# Editing a minibinder against an Agromyces 2'-5' RNA ligase family protein

Target sequence: MGYFVVVLPVERMRVGDEFPVGTWPLHLTVIPPFRTPADADEVAAVLADASGEASALPLRLGADAMFGRKHDVPVRLVEDPDGVEMALHVHLLDALVRVAVRPDALDHVGAGHRPHITHQPDARTEEGDELVLRQLALIDMRPPGGGRRVAWVRDLPDA

Starting binder: MIERVRPVPPKSVKKLPKKAPKSAKAGYIVAQRYYDKDTKKYYFLIGTVDSKGNIVNPSLYEILN

Predicted complex (target, then binder):
Amino acid sequence: MGYFVVVLPVERMRVGDEFPVGTWPLHLTVIPPFRTPADADEVAAVLADASGEASALPLRLGADAMFGRKHDVPVRLVEDPDGVEMALHVHLLDALVRVAVRPDALDHVGAGHRPHITHQPDARTEEGDELVLRQLALIDMRPPGGGRRVAWVRDLPDA
Amino acid sequence: MIERVRPVPPKSVKKLPKKAPKSAKAGYIVAQRYYDKDTKKYYFLIGTVDSKGNIVNPSLYEILN
């Protein structure tokens, strides 16, 4: 079973970049961690086809919040007043049906999807900051040797 | 063009599709576009398939435009 997540990183990633479990580059998760019988190339092909009309996402950073089952994961909420990130989330979920996706937590997809950036130890965000997220990335959650590895990227052009 | 959507409560639609397509596999997600004759709107329905082929834990989105 492949194990992946789909993200919009704050700073550009490259295929083959690796990072530790506890310290990711800043990112907004579009599709939370999921399992699939597909490999990274098969998932990437679906994402490439589905994201061909996606554009860079201008977003505004909101308040701090605590996520997770124990309310112990600090995050920066992301404002999406035009629903652009929600549309991408739903569109990519629809496309990923073709690779048989089993999410870890179904309540974090669809109606439970709340865009945010999880705080990271060596990077900061501020409420009110404006960002343009310019890349979609597929992260392998179980690369050989441990940690996390960027499996695929796609630049998102300006609208 | 990626279609704009708005999440809506599943109760907004009385005739929500309950059966997954025969190709769907238990434990995996399904997503369906459909038109509801009563509300006269298009929707995305996303959910999981149970062991009996039913769609469970639905999330519903009105397709805008």
């Amino acid at each position: 079973m492949g194990y992946f997540v789909v993200v919009l990183p704050v700073e550009r990633m490259r295929v083959g970049d690796e990072f530790p479990v506890g310290t990711w580059p800043l990112h907004l998760t579009v599709i939370p961690p999921f399992r699939t019988p597909a490999d990274a190339d098969e998932v990437a092909a679906v994402l490439a086809d589905a994201s061909g009309e996606a554009s860079a996402l201008p977003l505004r950073l909101g308040a701090d919040a605590m996520f997770g089952r124990k309310h112990d994961v600090p995050v920066r909420l992301v404002e999406d007043p035009d629903g652009v990130e929600m549309a991408l989330h739903v569109h990519l979920l629809d496309a990923l049906v073709r690779v048989a996706v089993r999410p870890d937590a179904l309540d974090h997809v669809g109606a439970g999807h709340r865009p945010h950036i999880t705080h990271q130890p060596d990077a900061r965000t501020e409420e009110g900051d404006e960002l343009v997220l310019r890349q979609l990335a597929l992260i392998d959650m179980r690369p050989p040797g441990g940690g996390r590895r960027v499996a695929w990227v796609r630049d998102l052009p300006d609208a | 063009m990626i279609e704009r959507v708005r999440p809506v409560p599943p109760k907004s639609v009385k005739k929500l599709p309950k059966k997954a397509p025969k190709s769907a596999k238990a434990g995996y997600i399904v997503a369906q576009r459909y038109y509801d004759k009563d509300t006269k709107k298009y929707y995305f329905l996303i959910g999981t398939v149970d062991s009996k082929g039913n769609i469970v834990n639905p999330s519903l989105y009105e397709i805008l435009n």

Every structure and binding outcome here, however plausible, was computed rather than measured.

## Round 1: M1R/T48Y/S59P/Y61F

The binder's Met1 made a backbone hydrogen bond to target Glu53, and its Thr48 touched target Leu106. Binder Ser59 and Tyr61 hydrogen-bonded to the backbone of the target's Gly110–Ala111 loop, with Tyr61 also contacting target Met86 and Val90. The takeaway was that predicted binding held steady, so the starting design stayed. Arg1 formed a salt bridge with Glu53 and Tyr48 still reached Leu106, but Pro59 and Phe61 lost the loop hydrogen bonds. Gains and losses may have cancelled, or each may have mattered little.

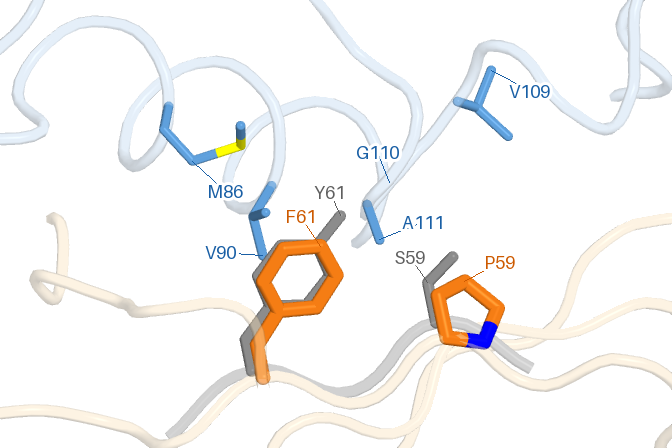
Y61F and S59P near target Met86, Val90, Gly110 and Ala111, with old side chains gray, new ones orange and target residues blue. Each close-up shows one of several predicted models, with close polar atoms joined by dashes; a bond that most other predictions lack is treated as absent in the text.

## Round 2: M1F/S59A

These edits replaced the binder's Met1, bonded to target Glu53, and Ser59, bonded to target Ala111. Put simply, the variant was predicted to stick just as before, and it was not kept. Phe1 retained the backbone bond, which needs no particular side chain. Ala59 only grazed the target loop, suggesting that the serine's hydrogen bond was dispensable.

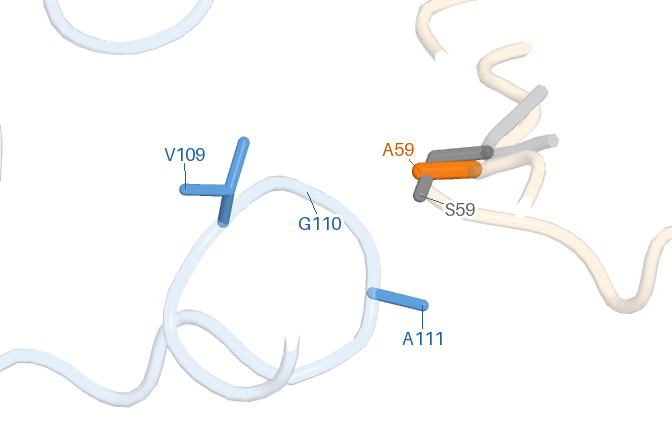
S59A beside target Val109, Gly110 and Ala111.

## Round 3: A31F/I46K

Binder Ala31 and Ile46 faced a target helix, touching Asp94 and Leu93 respectively. Against the best design so far, the variant ranked lower for predicted binding and was dropped. Phe31 reached target Val90, Leu93 and Asp94, and Lys46 still met Leu93, but binder Ile29 lost Leu93 and Ser59 lost its hydrogen bond. The ring may have crowded the interface, or the charge may have suited a hydrophobic patch poorly.

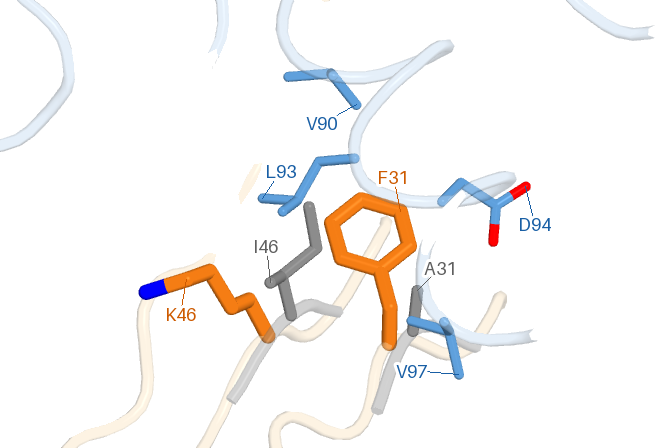
A31F and I46K with target Val90, Leu93, Asp94 and Val97.

## Round 4: I29R/A31G/S59D/Y61F

Binder Ile29 nestled among target Leu93, Val97, Val101 and Pro103, its backbone hydrogen-bonded to that of Val101. Binder Ala31 touched target Asp94, while Ser59 and Tyr61 held the target's Gly110–Ala111 loop. Predicted binding was greatly diminished, and the edits were discarded. No reliable complex emerged. Arginine in such an oily site was a plausible cause, though four simultaneous edits left that open.

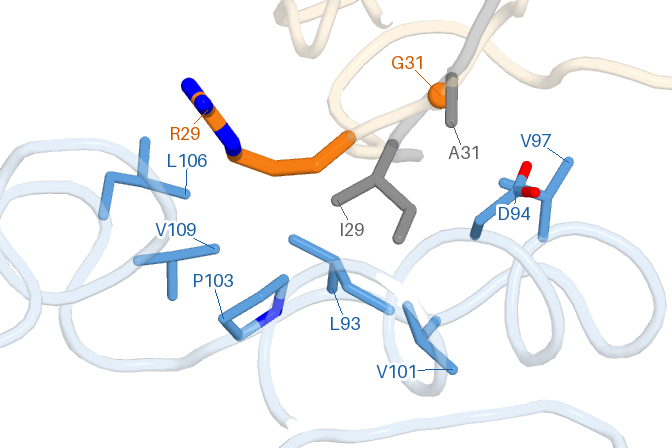
I29R and A31G near target Leu93, Asp94, Val97, Val101 and Pro103.

## Round 5: N57V/Y61D

The binder's loop residue Asn57 only brushed target Leu106, whereas its Tyr61 lay against target Met86, Val90 and Gly110. The model said this pair severely weakened the interface, and it was set aside. The binder could not be placed with confidence. Swapping a ring for a short, charged side chain probably left Met86 and Val90 poorly covered, although N57V may have contributed.

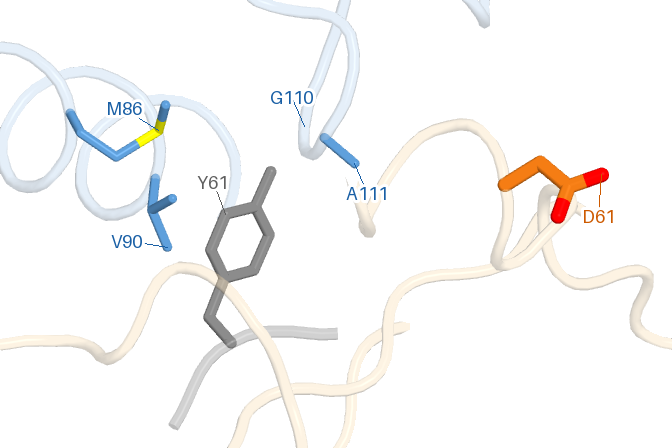
Y61D, laid onto the earlier design's pose, with target Met86, Val90, Gly110 and Ala111.

## Round 6: E3K/R4F/Y28F/A31L

On the binder, Glu3 grazed target Ala87 and Arg4 hydrogen-bonded to the backbone of target Asp82. Binder Tyr28 rested on target Ala100, Val101 and Arg102, and Ala31 touched target Asp94. The upshot was a steep fall in predicted binding, so nothing was carried forward. With no dependable pose, the cause was unclear. Losing Arg4's polar side chain and adding bulk at position 31 were both candidates.

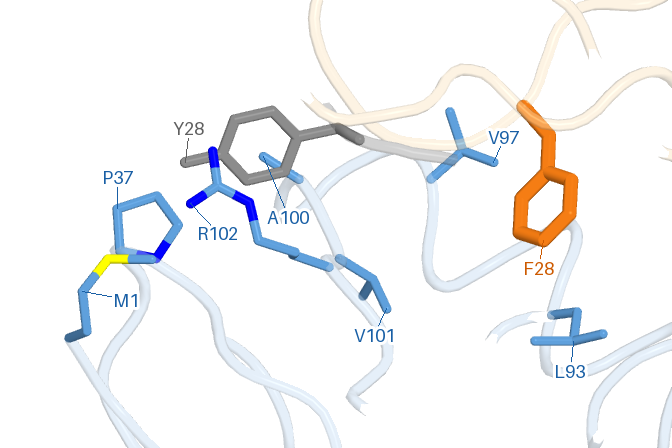
Y28F, laid onto the earlier design's pose, near target Ala100, Val101 and Arg102.

## Round 7: V5N/Y28H

Val5, on the binder's first strand, touched target Met86 and Val90, while Tyr28, on its second, covered target Ala100 through Arg102. In short, the variant was predicted to stick far less tightly and was dropped. Its placement was uncertain. Both edits made largely hydrophobic contacts more polar, and either could have been responsible.

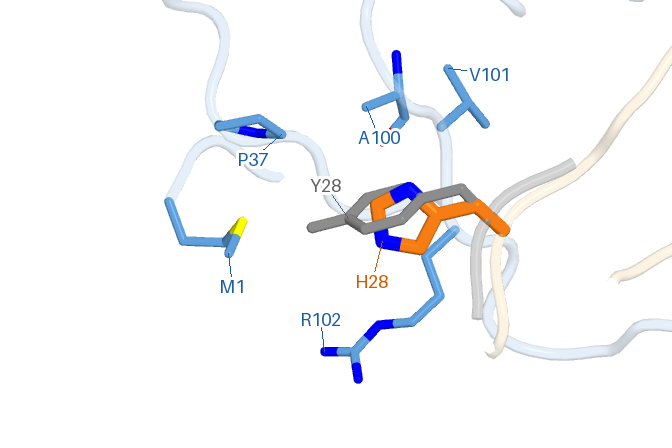
Y28H near target Ala100, Val101 and Arg102.

## Round 8: Y28M

This edit changed only binder Tyr28, which lay on target Ala100, Val101 and Arg102. The variant ranked about level with the best design so far for predicted binding and did not replace it. Met28 kept Ala100 and Arg102. Elsewhere, binder Glu3 gained target His91 and Val5 gained target Ala87, while Ile29 lost target Leu93. Position 28 apparently did not require a ring.

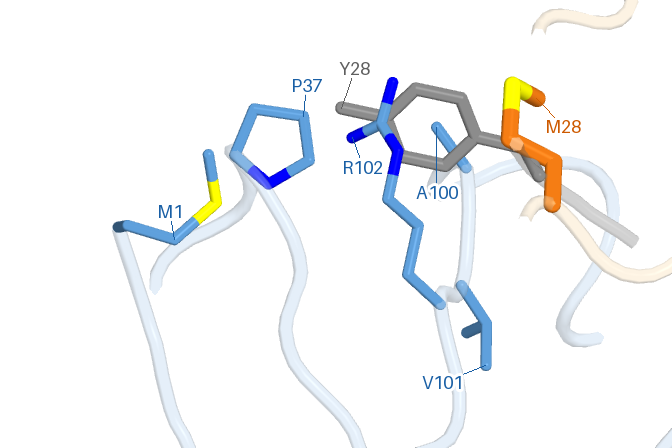
Y28M beside target Ala100, Val101 and Arg102.

## Round 9: I29K

Binder Ile29 occupied the patch formed by target Leu93, Val97, Val101 and Pro103. Computed binding was sharply reduced by the edit, which was rejected. Lys29 preserved the backbone bond to Val101 and still touched Val101 and Pro103, but lost Leu93 and Val97. The backbone bond was evidently not enough, and this site likely disfavored a charged side chain.

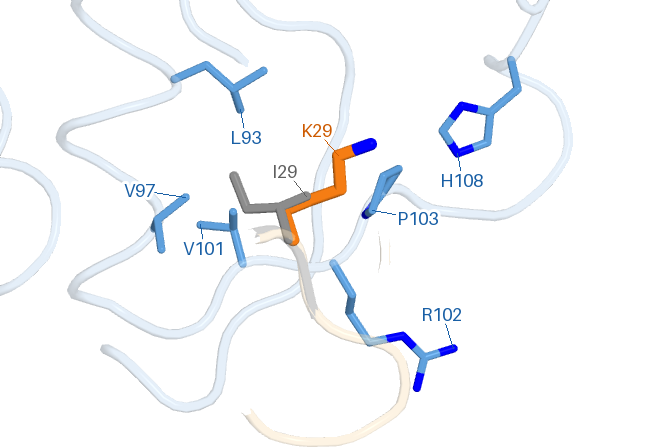
I29K among target Leu93, Val97, Val101 and Pro103.

## Round 10: M1R/A31K/T48E/S59Q

The binder's Met1, Ala31, Thr48 and Ser59 contacted the target at Glu53, Asp94, Leu106 and the Gly110–Ala111 loop, respectively. According to the model, these edits badly weakened the interface, and the starting design remained. No trustworthy pose was found. Arg1 had been tolerated in round 1, so suspicion fell on the others, such as a long lysine replacing alanine or a glutamate facing hydrophobic Leu106.

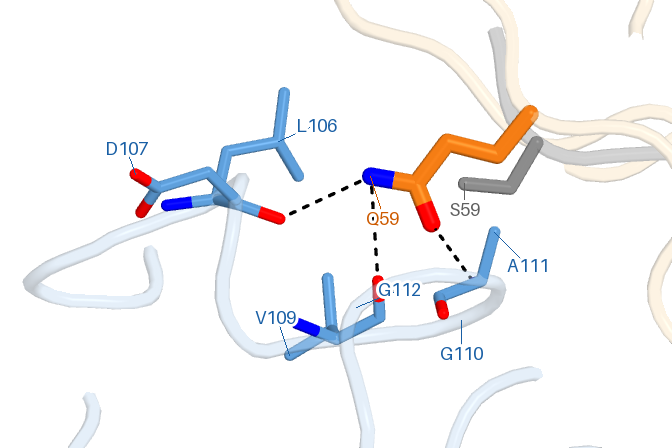
S59Q near target Leu106, Asp107, Gly110 and Ala111.

## Round 11: I2L

Ile2, in the binder's N-terminal loop, touched target Ala54, Ala87 and His91. The takeaway was a large improvement in predicted binding, and I2L became part of the best design so far. Leu2 contacted target Glu53, Ala54, Leu88 and His91 and made a backbone-to-backbone hydrogen bond with Glu53. Binder Glu3 gained His91 and Val5 gained Ala87, although Ile29 lost target Leu93 and its side-chain contact with target Val101.

The Glu3 and Val5 gains had also appeared in round 8 without benefit, which pointed to Leu2 itself. Leucine branches one carbon farther from the backbone than isoleucine, and that shape probably let it reach Leu88.

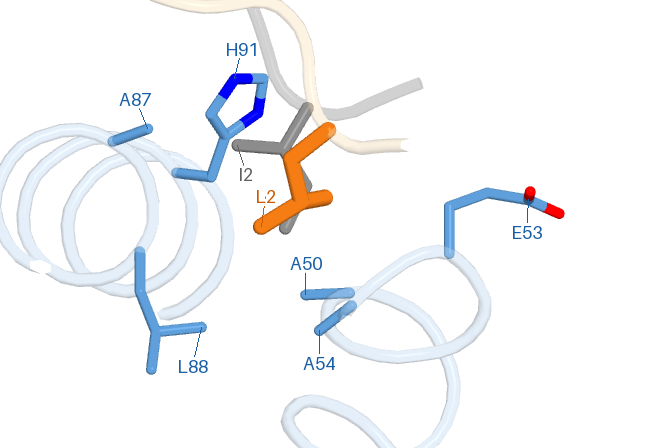
I2L among target Glu53, Ala54, Ala87, Leu88 and His91.

## Round 12: L2Q/E3N/I29V/I46K

Binder Leu2 sat against target Ala54 and Leu88, and Glu3 against target His91. Binder Ile29 touched target Pro103 and bonded to Val101, while Ile46 met target Val90 and Leu93. Simply put, the variant was expected to stick much less tightly, and it was discarded. It gave no convincing complex. Three hydrophobic side chains had become polar, smaller or charged at once, so the blame could not be divided.

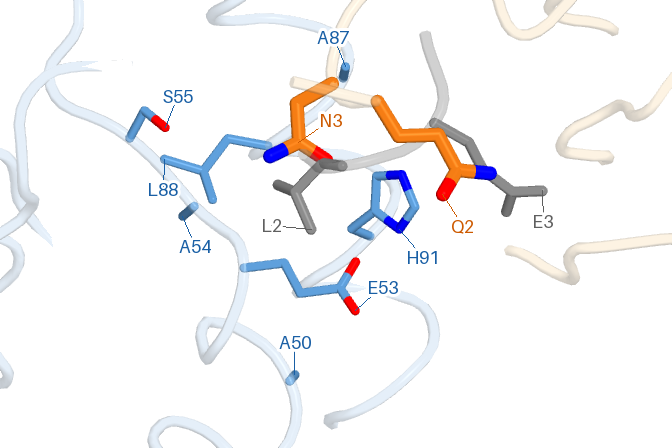
L2Q and E3N near target Glu53, Ala54, Leu88 and His91.

## Round 13: K11S/Y28F/I29L/Y61F

Binder Lys11 had no lasting target contact. Its Tyr28 and Ile29 lay along the target's Ala100–Pro103 loop, and its Tyr61 touched target Met86, Val90 and Gly110 while hydrogen-bonding to the Gly110–Ala111 backbone. Compared with the best design so far, the variant ranked higher for predicted binding, and all four edits were carried forward.

Leu29 engaged target Leu93, Val97 and Val101 and kept the backbone bond. Phe28 held Ala100 and Val101, Phe61 kept its packing without the hydrogen bonds, and Ser11 made no steady contact. Better filling of the hydrophobic patch by Leu29 was an appealing explanation, but no variant isolated it.

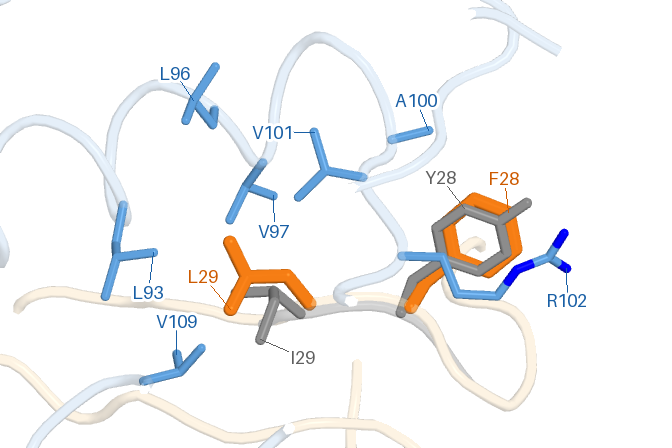
I29L and Y28F with target Leu93, Val97, Ala100, Val101 and Arg102.

## Round 14: T48A/V49A

On the binder's third strand, Thr48 touched target Leu106, and Val49 had no persistent partner on the target. Predicted binding was enhanced, and both edits joined the best design so far. Ala48 still touched Leu106 and Ala49 remained out of contact, while binder Val5 and Ile46 lost target Val90. These contacts did not explain the gain.

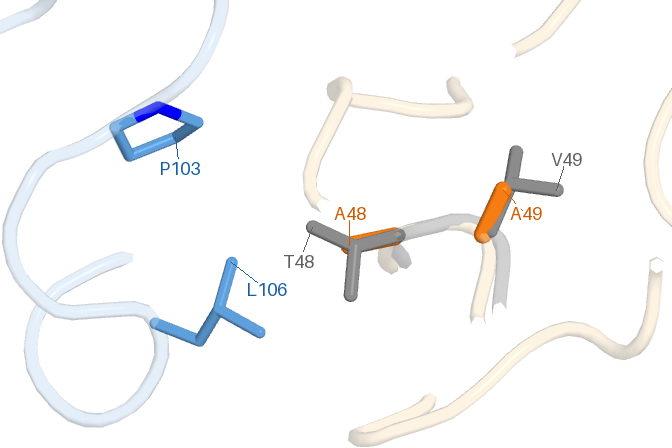
T48A and V49A near target Pro103 and Leu106.

## Round 15: A26I/L29P/F44M/F61L

Binder Ala26 skimmed target Arg102, and Leu29 covered target Leu93, Val97 and Val101. Binder Phe44 lay on target Val90, His91 and Asp94, and Phe61 on target Met86, Val90 and Gly110. The model indicated a much weaker interface, so the edits were dropped.

Pro29 shifted toward target Pro103 and Leu106, losing Leu93, Val97 and the backbone bond to Val101. Met44 lost His91, Ile26 made no steady contact, and Leu61 kept its partners. Proline lacks an amide hydrogen and fits strands poorly, making it the likeliest cause, though an unproven one.

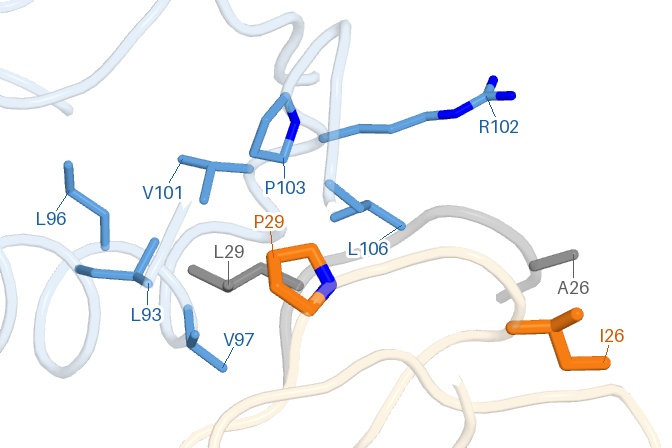
L29P and A26I near target Leu93, Val97, Val101, Arg102 and Pro103.

## Round 16: E3Q/G27L/V30I/N57Q

Binder Glu3 leaned on target His91 and bonded to it through the backbone, while Asn57 touched target Leu106. Binder Gly27 grazed target Arg102, Pro103 and Leu106, and Val30 grazed target Val97. The result was a decline in predicted binding, and the variant was not kept.

Gln3 retained only the hydrogen bond, Gln57 added one to target Asp107, and Ile30 changed little. Leu27 made no steady contact, while neighboring Phe28 lost target Ala100 and Val101, and Leu29 lost target Leu93. Replacing glycine may have disturbed that strand.

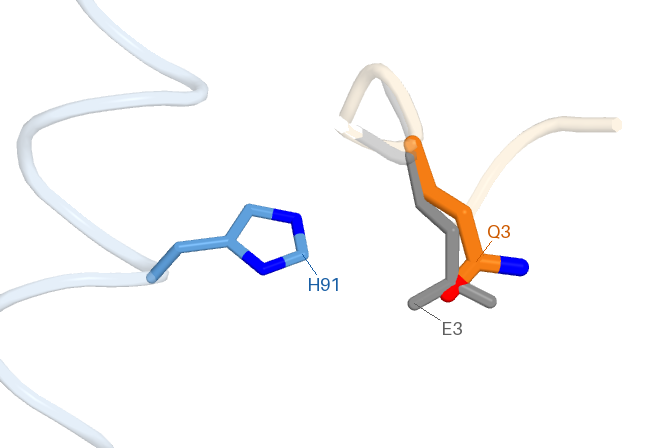
E3Q beside target His91.

## Round 17: F61Y

This edit restored the hydroxyl at binder position 61, where phenylalanine touched target Met86, Val90 and Gly110. Put simply, the binder was predicted to stick about as tightly as before, so Phe61 stayed. Tyr61 kept those contacts and regained the hydrogen bonds to the target's Gly110 and Ala111 backbone. Those bonds may only have repaid the cost of taking the hydroxyl out of water.

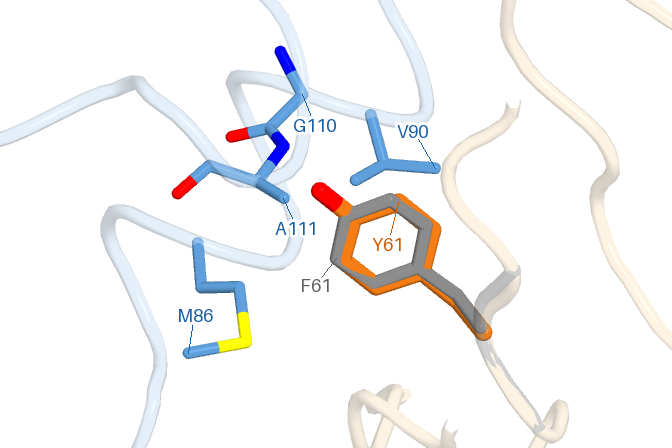
F61Y with target Met86, Val90, Gly110 and Ala111.

## Round 18: G27L/V30I/A31S/F44D

Binder Gly27 and Val30 made only glancing target contacts, Ala31 touched target Asp94, and Phe44 covered target Val90, His91 and Asp94. Set against the best design so far, the variant ranked far lower for predicted binding and was discarded. The model could not settle on a pose. Asp44 would have removed a broad hydrophobic surface and put a negative charge near Asp94, although G27L/V30I had also been part of the decline in round 16.

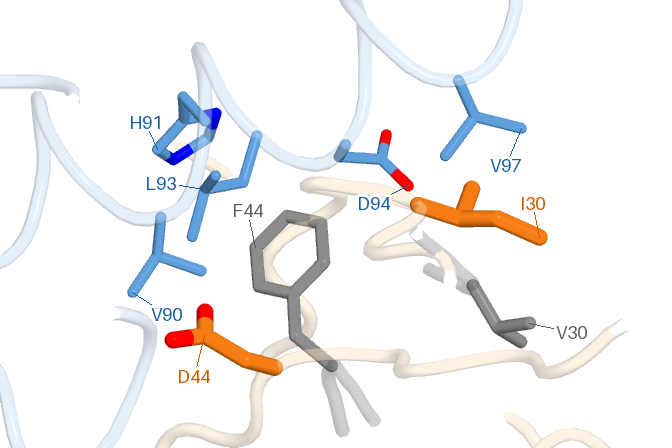
F44D and V30I, laid onto the earlier design's pose, near target Val90, His91, Asp94 and Val97.

## Round 19: L2W/F28Y

Binder Leu2 fitted among target Glu53, Ala54, Leu88 and His91, and Phe28 rested on target Ala100, Val101 and Arg102. Predicted binding was diminished by the pair, which was not adopted. Trp2 kept only Glu53, whereas Tyr28 held the same partners as phenylalanine. Tryptophan was probably too large for the site, though the two edits were not separated.

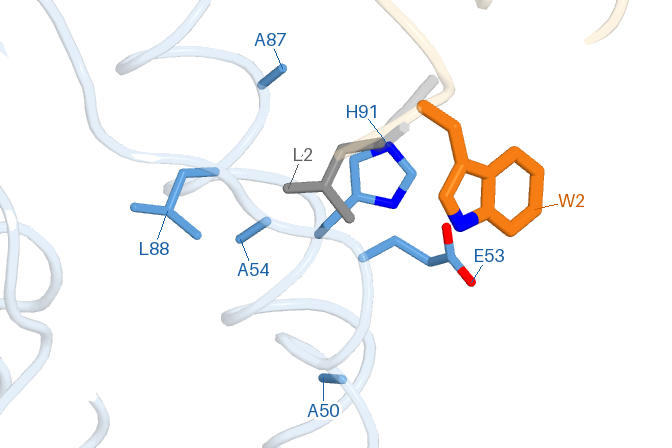
L2W near target Glu53, Ala54, Leu88 and His91.

## The final design

The best design overall came from round 14 and carried I2L/K11S/Y28F/I29L/T48A/V49A/Y61F. It ranked far above the start for predicted binding, with a confidently modelled interface.

Final binder: MLERVRPVPPSSVKKLPKKAPKSAKAGFLVAQRYYDKDTKKYYFLIGAADSKGNIVNPSLFEILN

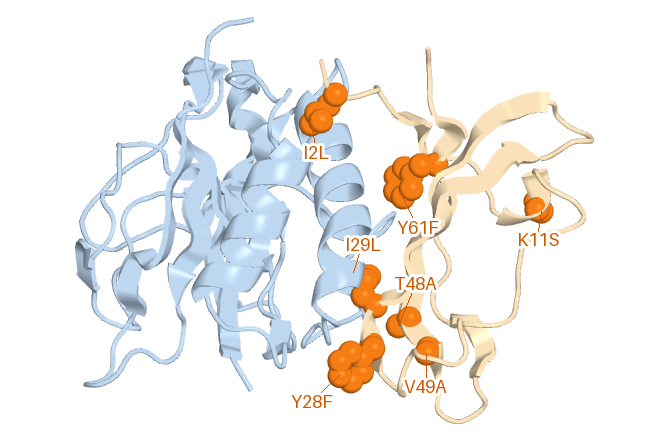
The final complex, with the target pale blue, the binder pale orange and side chains that differ from the start as orange spheres.

## What this target wants from a binder

The predictions favored well-fitted hydrophobic side chains along the target's Met86–Val97 helix and nearby loops. The clearest preference was leucine at binder position 2, against target Ala54, Leu88 and His91. Binder position 29 favored leucine or isoleucine near target Leu93 and Val97, with its backbone bonded to Val101.

Elsewhere on the binder, phenylalanine and tyrosine served equally at 61, and methionine could replace the ring at 28. Val5, Ala31, Phe44 and Ile46 seemed worth keeping, although they were only changed in combinations. Alanines at 48 and 49 were favored as a pair, and positions 1 and 59 tolerated some variety.

The predictions argued most directly against lysine at binder position 29. With less certainty, they disfavored arginine or proline there, glutamine or tryptophan at 2, bulk at 27 or 31, and charge at 44, 46 or 61. Extra polar contacts alone were no guide to better predicted binding.